# An antibody against a Psychrobacter excisionase, one substitution at a time

An aspartate stood out in the site on this Psychrobacter excisionase: a negative charge in a loop just beyond a largely hydrophobic stretch of helix. The binder facing it was an antibody Fv. Every structure here, and every judgment of whether a substitution strengthened, weakened or maintained binding, was computed rather than measured.

Target: MKGIYYTTQDIKDIFQWKSSDTIKQRQKSGFLPKPDIKGRPNKWLKVKIDAIVGIDTDPEIQDKLTK

Starting design: VH: EVQLVESGGGLVQPGGSLRLSCAASGFTFSDSFMNWVRQAPGKGLEWVGEIAPVNNLYTTHYAESVKGRFTISRDDSKNSLYLQMNSLKTEDTAVYYCARNLRLRRRRGKPVNPDSPWGQGTTVTVSS VL: DIVMTQTPLSLSVTPGQPASISCKSSQSVLVLKRITRLNWVLQKPGQSPQRLIYEASKRDSGVPDRFSGSGSGTDFTLKISRVEAEDVGVYYCMQALIPPTFGQGTKLEIK

In silico complex, binder last:
Amino acid sequence: MKGIYYTTQDIKDIFQWKSSDTIKQRQKSGFLPKPDIKGRPNKWLKVKIDAIVGIDTDPEIQDKLTK
Amino acid sequence: EVQLVESGGGLVQPGGSLRLSCAASGFTFSDSFMNWVRQAPGKGLEWVGEIAPVNNLYTTHYAESVKGRFTISRDDSKNSLYLQMNSLKTEDTAVYYCARNLRLRRRRGKPVNPDSPWGQGTTVTVSS
Amino acid sequence: DIVMTQTPLSLSVTPGQPASISCKSSQSVLVLKRITRLNWVLQKPGQSPQRLIYEASKRDSGVPDRFSGSGSGTDFTLKISRVEAEDVGVYYCMQALIPPTFGQGTKLEIK
Repeated sequence: MKGIYYTTQDIKDIFQWKSSDTIKQRQKSGFLPKPDIKGRPNKWLKVKIDAIVGIDTDPEIQDKLTK
Repeated sequence: EVQLVESGGGLVQPGGSLRLSCAASGFTFSDSFMNWVRQAPGKGLEWVGEIAPVNNLYTTHYAESVKGRFTISRDDSKNSLYLQMNSLKTEDTAVYYCARNLRLRRRRGKPVNPDSPWGQGTTVTVSS
Repeated sequence: DIVMTQTPLSLSVTPGQPASISCKSSQSVLVLKRITRLNWVLQKPGQSPQRLIYEASKRDSGVPDRFSGSGSGTDFTLKISRVEAEDVGVYYCMQALIPPTFGQGTKLEIK
């Protein structure tokens, strides 16, 4: 079942970031929003990250957010 | 016919506040990313900020030059976009445009290429 | 922020002759290894801006085929094969990541 969150590793893969510290730098600059769930790993709602990338979220995932 | 009409510009003193509006028609506003872009007299274009549609949870982003002073909001029931400008500086003097889908989106590996209209702009002058 | 640098900042062109505008980004504007977030925008005198090119090379609807975009990575070019009087205005490249940023603009005039 597809989840509604990206993890830190997913973010790095999407943007092709090599440094593990880049996440913190991009949060400080405002490029990357704060995580929606803080943890190990942090998690971001896919609909927020997909907006930054410029793609639509999978309709099945979008439906999970709308009841 | 697709239209965007900005309003609310005027003359304001430094440190003052102003609220701009953008009335939209001719497209599904609630599905659109909406942007504010400004142009200082005789200068180039500068992006101010963006608000995402409801499906992207209305997330906002701002240019560093306005972060903490400007707030973008929308009312999908009124097809309206807003820019609340606080702590205005002389550097904020510009024509302010609203724009639809400034950053083109892809859908399922293909670009979503709707009309990307800009309004005609509203002038903000910040002067003593 | 990604800095967009245009050259030249001004062009004066005889009608019917080609024009070329360069845009260089301070960082790659490629996402998901294949999506180039680069647009070209024209502001004609006294008018609001309008998009001409998206994803570096794709023309918007209604844009004449004398306009073409090319490039990848950090180096991009807009070409007009035969300049017409209606093409006058200021051309901006714009990268479409967050925060989107514009080049300085290139003013195109007729000689």

Binder residues carry the label VH or VL and are numbered sequentially along each chain. At the start, CDR-H3 ran along target residues Ala51 to Asp56, the aspartate in question. CDR-H2 lay against target Val47 and Lys48, while the VL loops covered target Ile14, Phe15, Phe31, Ile52 and Val53. Each trial was made from, and compared with, the best design so far, called the working design.

## CDR-L1 and CDR-H2

The first trial changed VL arginine 37, which only grazed target Val53 and Gly54, to tyrosine. Predicted affinity decreased relative to the working design, and arginine stayed. The tyrosine rested on target Val53 and hydrogen-bonded to its backbone, but VL Leu32 lost its hold on target Val53 and Ile55. The ring may have made its contacts at a neighbor's expense.

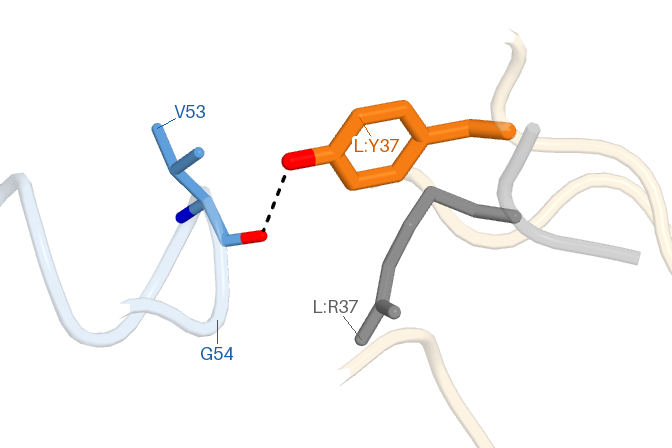
VL arginine 37 (old side chain, gray) to tyrosine (new, orange), with target Val53 and Gly54 in blue. The close-ups each come from a single predicted structure, whose polar contacts are dashed; the description keeps to bonds found in a majority of the models.

In CDR-H2, VH threonine 59, which lay against target Lys48, was changed to tyrosine. Binding was expected to be weaker, so the variant was set aside. The tyrosine scarcely reached target Pro33, the binder shifted, and VH Asn55 no longer packed against target Gln62. The larger side chain probably did not fit the threonine's space.

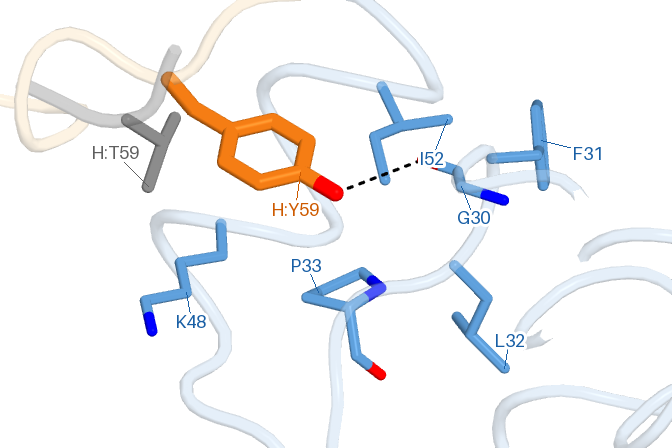
VH threonine 59 to tyrosine, with target Phe31, Pro33, Lys48 and Ile52.

## CDR-H3 and CDR-L1 around the target's Gly54 loop

VH arginine 106, whose backbone hydrogen-bonded to those of target Gly54 and Asp56, was changed to valine. The modelled association seemed to hold, and without a gain the working design stayed as it was. Valine kept the bond to target Gly54, though not to Asp56, which VH Val112 now touched. This position appeared to work mainly through its backbone.

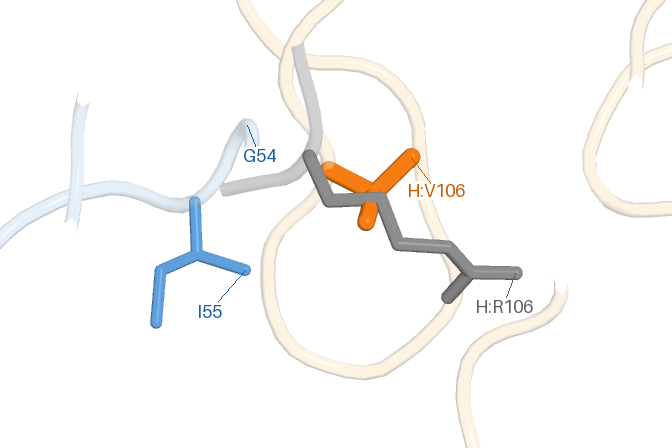
VH arginine 106 to valine, with target Gly54 and Ile55.

The next trial combined VH arginine 103 to glutamine, VH leucine 104 to isoleucine and VH arginine 108 to lysine. The first had hydrogen-bonded to the backbone of target Ala51 and Ile52, while the others had only brushed target Gly54 and Asp58, respectively. Computed affinity was about unchanged, and none was kept. VH Gln103 bonded to the backbone of target Gly54, VH Ile104 remained peripheral, and VH Lys108 found no lasting partner. New hydrogen bonds from VH His61 and VL Arg37 may have offset the losses.

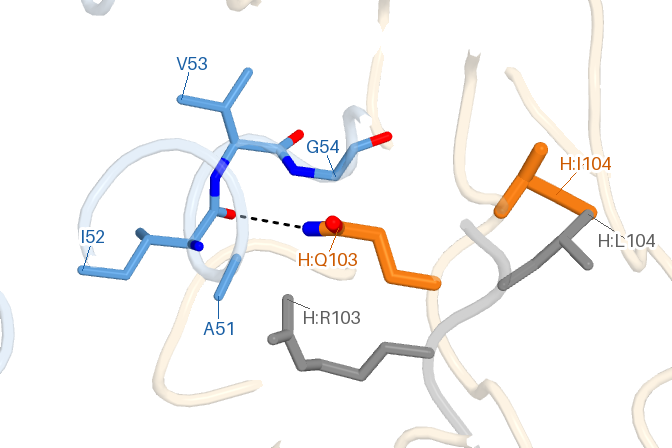
VH arginine 103 to glutamine and leucine 104 to isoleucine, with target Ala51 through Gly54.

VL leucine 32, nestled among target Ile14, Val53 and Ile55, was changed to isoleucine. In the modelled complex, the variant bound about as favorably as the working design and was not adopted. Of those partners, isoleucine retained only Ile55, which suggested that an exact fit mattered little here.

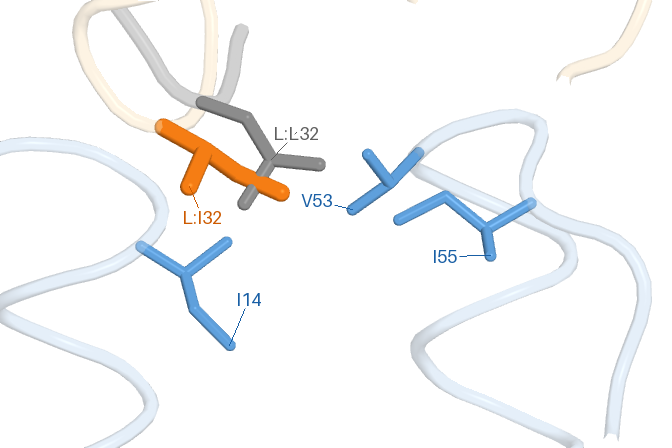
VL leucine 32 to isoleucine, with target Ile14, Val53 and Ile55.

VH leucine 104, in glancing contact with target Gly54, was changed to proline. With proline in place, the target was predicted to be engaged better, and this became the working design. Proline itself hardly met the target, but VH Arg105 now lay against target Ile55 and bonded to its backbone, and VL Arg37 bonded to the backbone of target Gly54. Because proline restricts backbone rotation, it may have held CDR-H3 in a shape that presented its neighbors well.

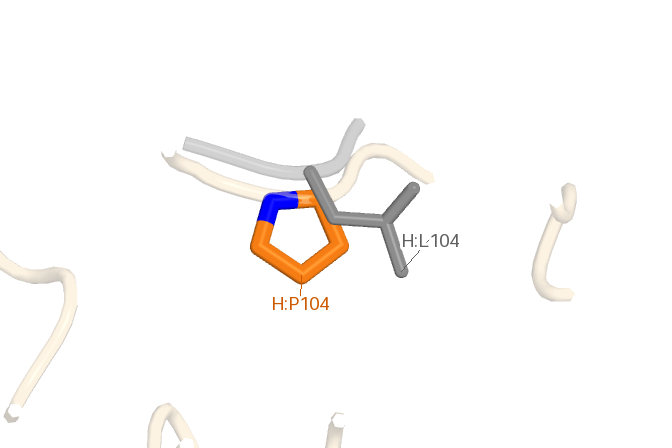
VH leucine 104 to proline, with no target residue near enough to be drawn.

VH arginine 105 was then changed to glutamate. Besides its contacts with target Gly54 and Ile55, the arginine had formed a salt bridge with target Asp56. Predicted affinity fell, and the substitution was dropped. Glutamate made only a backbone-to-backbone hydrogen bond with target Gly54. Losing the salt bridge probably hurt, and a negative charge near the aspartate may have added to the cost.

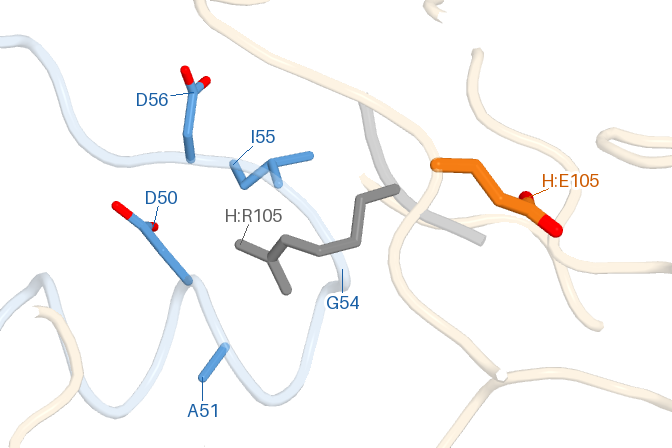
VH arginine 105 to glutamate, with target Asp50, Gly54, Ile55 and Asp56.

VH arginine 107, which leaned on target Asp56 and also formed a salt bridge with it, was changed to glycine. Binding was expected to be far weaker, and arginine was retained. Glycine made no stable contact, the binder moved, and both VH His61 and VH Arg103 lost interactions with target Ile52. The substitution likely removed a charged anchor and loosened the loop at once.

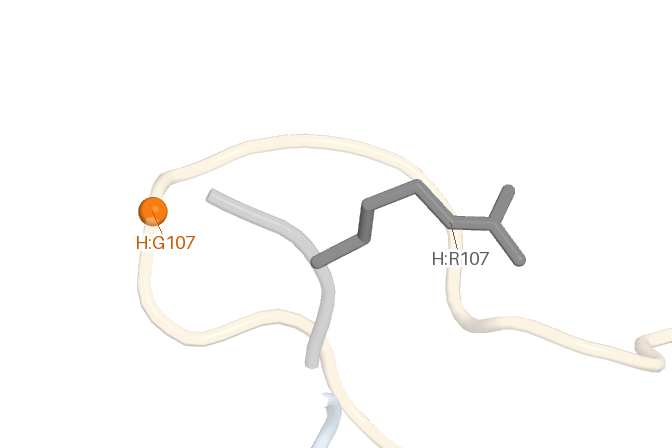
VH arginine 107 to glycine, with the old binder overlaid on the new pose.

## The VL loops and the hydrophobic helices

VL leucine 32, still against target Ile14, Val53 and Ile55, was changed to tyrosine. The modelled association seemed to deteriorate, so leucine remained. Tyrosine kept those partners and added a backbone hydrogen bond with target Ile14, but VL Arg37 let go of target Gly54, and VH Arg105 lost its packing against target Ile55. The bulky ring may have disturbed how that target loop was held.

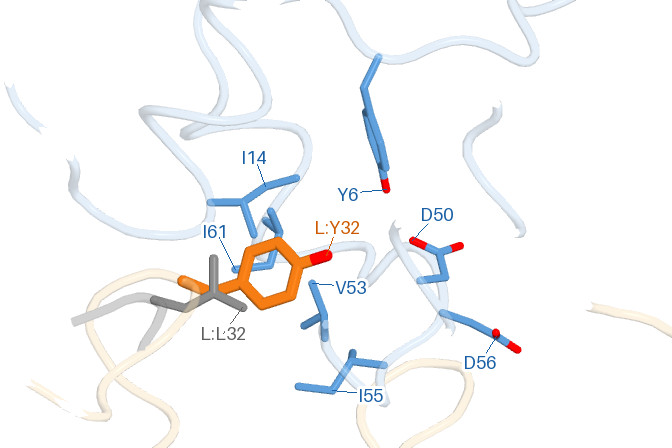
VL leucine 32 to tyrosine, with target residues including Ile14, Val53 and Ile55.

In CDR-L3, VL isoleucine 98, which touched target Phe31 and Ile52, was changed to leucine. Computed affinity was higher, and the substitution joined the working design. Leucine sat against target Ala51 and Ile52 and formed a backbone-to-backbone hydrogen bond with the latter. The binder also resettled: VL Ile2 met target Phe31, VH Leu57 met target Thr66, and VH Asn56 traded its hydrogen bond from target Val47 to Asp56, while VH Phe33 left target Ala51. Moving the side chain's branch away from the backbone may have allowed this fit.

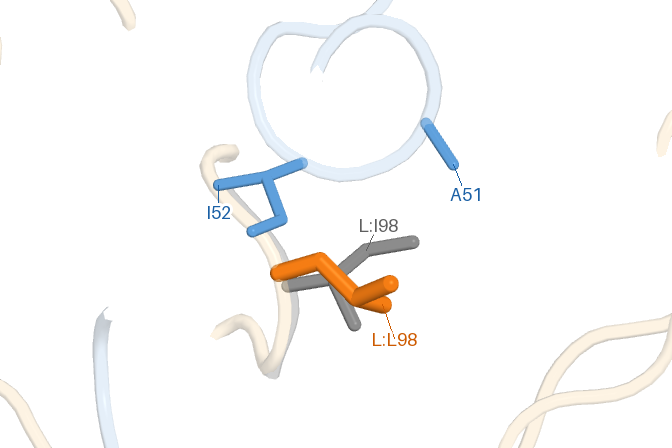
VL isoleucine 98 to leucine beside target Ala51 and Ile52, with the old binder overlaid on the new pose.

VL valine 31, in contact with target Phe15 and Val53, was changed to leucine. The variant was modelled to bind about as favorably as the working design and was not carried forward. Leucine kept only target Val53, and the binder shifted, regaining earlier VH contacts with target Val47 and Ala51 while giving up newer ones. The exchange apparently balanced out.

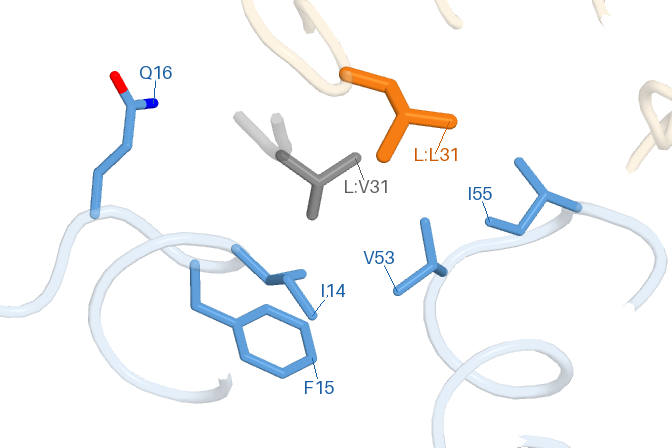
VL valine 31 to leucine, with target Ile14, Phe15, Gln16, Val53 and Ile55.

## Across both chains, from target Asp56 to Phe31

One trial joined VH asparagine 56 to lysine, VH arginine 107 to asparagine and VL valine 31 to tyrosine. The VH residues had held target Asp56 by a hydrogen bond and a salt bridge, respectively, and the valine had touched target Phe15 and Val53. The target was predicted to be engaged far worse, and the set was discarded. In a shifted pose, VH Lys56 took over the salt bridge, VH Asn107 merely touched the aspartate, and VL Tyr31 lay on target Val53 and Ile55. VH Arg105 lost its bond to target Ile55. No single substitution could be blamed, but a replacement salt bridge was evidently not enough.

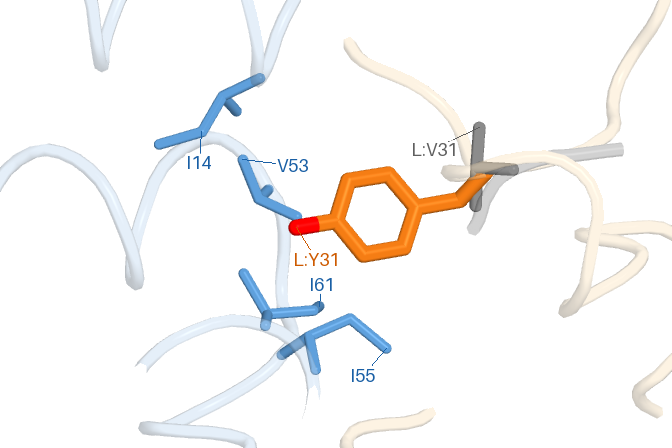
VL valine 31 to tyrosine near target Ile14, Val53, Ile55 and Ile61, with the old binder overlaid on the new pose.

Another joined VH phenylalanine 33 to tyrosine, VH leucine 57 to isoleucine and VL lysine 33 to glutamine. The phenylalanine had skimmed target Asp56, the leucine had rested on target Gln62 and Thr66, and the lysine had touched target Gln16 and bonded to it through its own backbone. Predicted affinity increased, and all three entered the working design. VH Tyr33 pressed against target Asp56 and hydrogen-bonded to it in place of VH Asn56. VH Ile57 kept target Thr66, and VL Gln33 still touched target Gln16. A hydroxyl suits a carboxylate, which offered one plausible reason, but the substitutions were not tested separately.

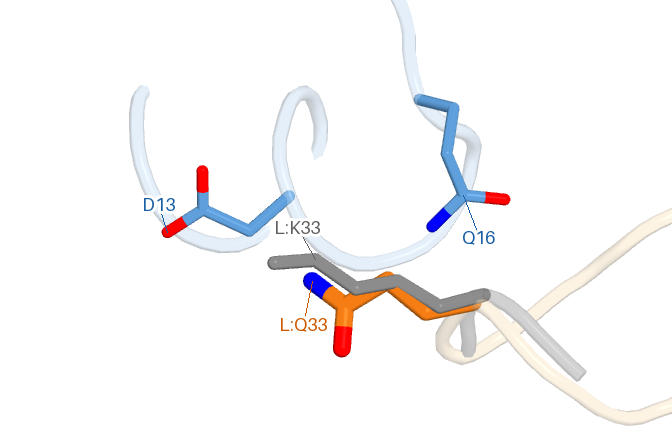
VL lysine 33 to glutamine, with target Asp13 and Gln16.

VL leucine 97, which spanned target Phe31 and Val53, was changed to isoleucine. Expected binding was weaker than the working design's, and leucine stayed. Isoleucine kept target Phe31 but exchanged Val53 for Ile52, and neighboring VL Leu98 lost target Ala51. As at VL position 98, branching next to the backbone seemed to suit this surface less well.

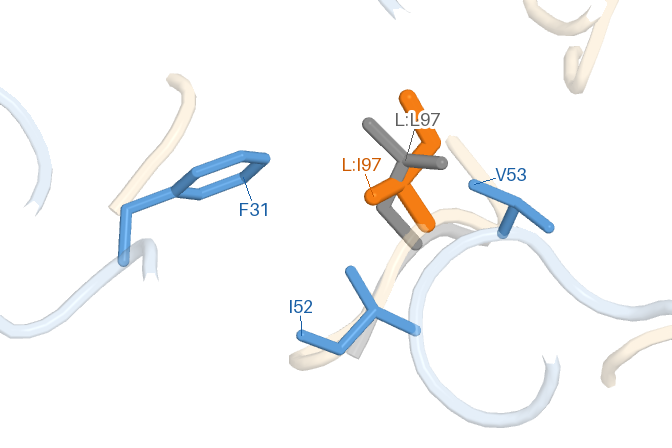
VL leucine 97 to isoleucine, with target Phe31, Ile52 and Val53.

Next came VH tyrosine 33 to proline, VH arginine 105 to asparagine and VL glutamine 27 to serine. The tyrosine had hydrogen-bonded to target Asp56, the arginine had held target Gly54 through Asp56, and the glutamine had hydrogen-bonded to target Arg26. The modelled association seemed to deteriorate sharply, and none was kept. Neither new VH residue made a lasting contact, and serine hardly reached target Arg26. VH Arg103 moved to target Asp56, abandoning the backbone of target Ala51 and Ile52. The shorter side chains probably could not span the gaps, though their separate costs were unknown.

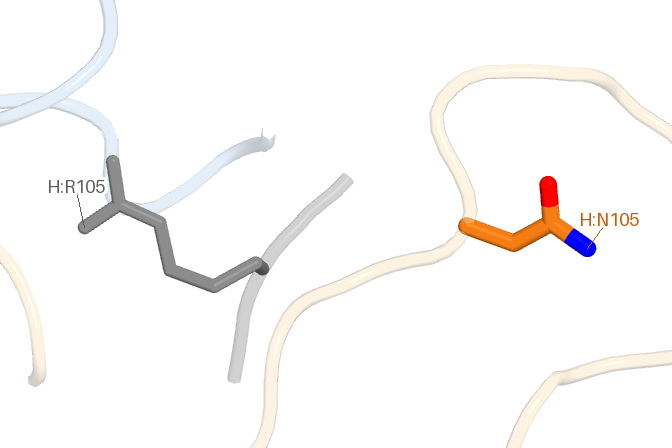
VH arginine 105 to asparagine, with the old binder overlaid on the new pose.

## Side chains facing target Val53 to Asp56

VH arginine 105, with its salt bridge to target Asp56 and hydrogen bond to the target Ile55 backbone, was changed on its own to alanine. Computed affinity was lower, so arginine remained. Alanine only brushed target Gly54, and VH Tyr33 lost its packing against the aspartate. Since a neutral replacement also fell short, the earlier glutamate result probably reflected more than repulsion.

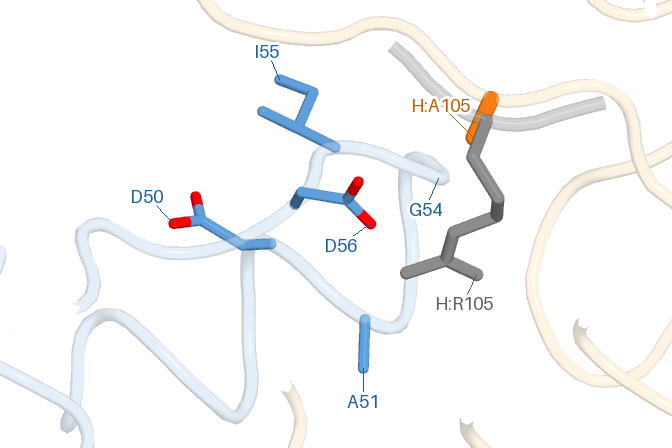
VH arginine 105 to alanine, with target Asp50, Gly54, Ile55 and Asp56.

VL leucine 32, which now touched target Ile14 and Ile55 and shared a backbone hydrogen bond with the former, was changed to lysine. In the computed complex, the variant bound about as favorably as the working design, which was left unchanged. Lysine preserved all these contacts, presumably through the hydrocarbon part of its side chain. The position thus seemed to accept nonaromatic chains more readily than tyrosine's ring.

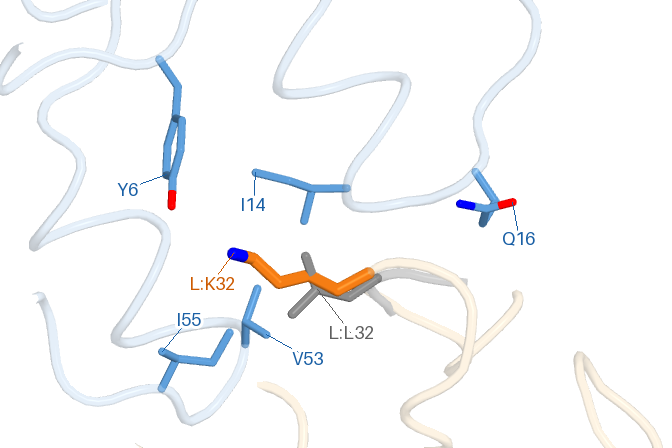
VL leucine 32 to lysine, with target Ile14, Gln16, Val53 and Ile55.

VL arginine 37, by now hydrogen-bonded to the backbone of target Val53, was changed to isoleucine. The target was predicted to be engaged less well, and the substitution was rejected. Isoleucine barely reached target Val53, and VL Leu97 lost contact with that residue too. Tyrosine had fared worse even with a hydrogen bond, so arginine's flexible reach or charge probably mattered as well.

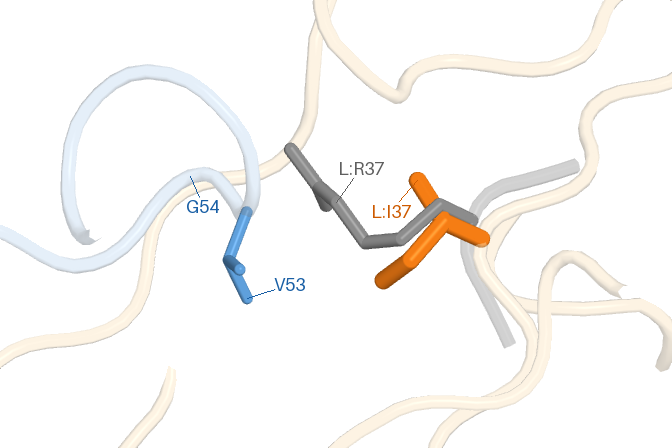
VL arginine 37 to isoleucine, with target Val53 and Gly54.

## The whole interface

The best design of the series carried VH phenylalanine 33 to tyrosine, leucine 57 to isoleucine and leucine 104 to proline, together with VL lysine 33 to glutamine and isoleucine 98 to leucine. It was predicted to bind far better than the starting design, and its interface was modelled with confidence.

Final design: VH: EVQLVESGGGLVQPGGSLRLSCAASGFTFSDSYMNWVRQAPGKGLEWVGEIAPVNNIYTTHYAESVKGRFTISRDDSKNSLYLQMNSLKTEDTAVYYCARNLRPRRRRGKPVNPDSPWGQGTTVTVSS VL: DIVMTQTPLSLSVTPGQPASISCKSSQSVLVLQRITRLNWVLQKPGQSPQRLIYEASKRDSGVPDRFSGSGSGTDFTLKISRVEAEDVGVYYCMQALLPPTFGQGTKLEIK

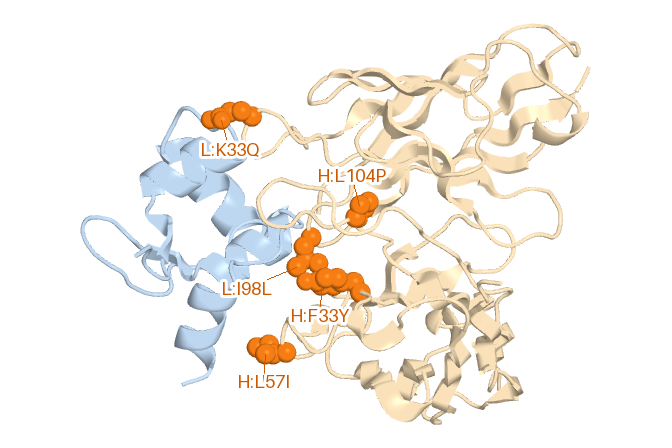
The final complex, with the target pale blue, the binder pale orange and side chains that differ from the start as orange spheres.

The predictions favored a binder that surrounded target Asp56 and the nearby backbone with positive charges and hydrogen-bond donors. Arginine was preferred at VH 105, VH 107 and VL 37. Tyrosine at VH 33 joined this network, although its benefit was seen only alongside other substitutions. Proline was favored at VH 104, probably for shaping the loop.

On the hydrophobic surface formed by target Phe31, Ala51, Ile52 and Val53, the predictions favored leucine over isoleucine at both VL 97 and VL 98. They were more permissive elsewhere, accepting leucine at VL 31, isoleucine or lysine at VL 32, and valine at VH 106, where the backbone made the contact.

They disfavored tyrosine at VL 32, VL 37 and VH 59, and shorter side chains lacking a positive charge at VH 105 and VH 107. Above all, a new contact did not ensure better predicted binding when neighboring residues lost theirs.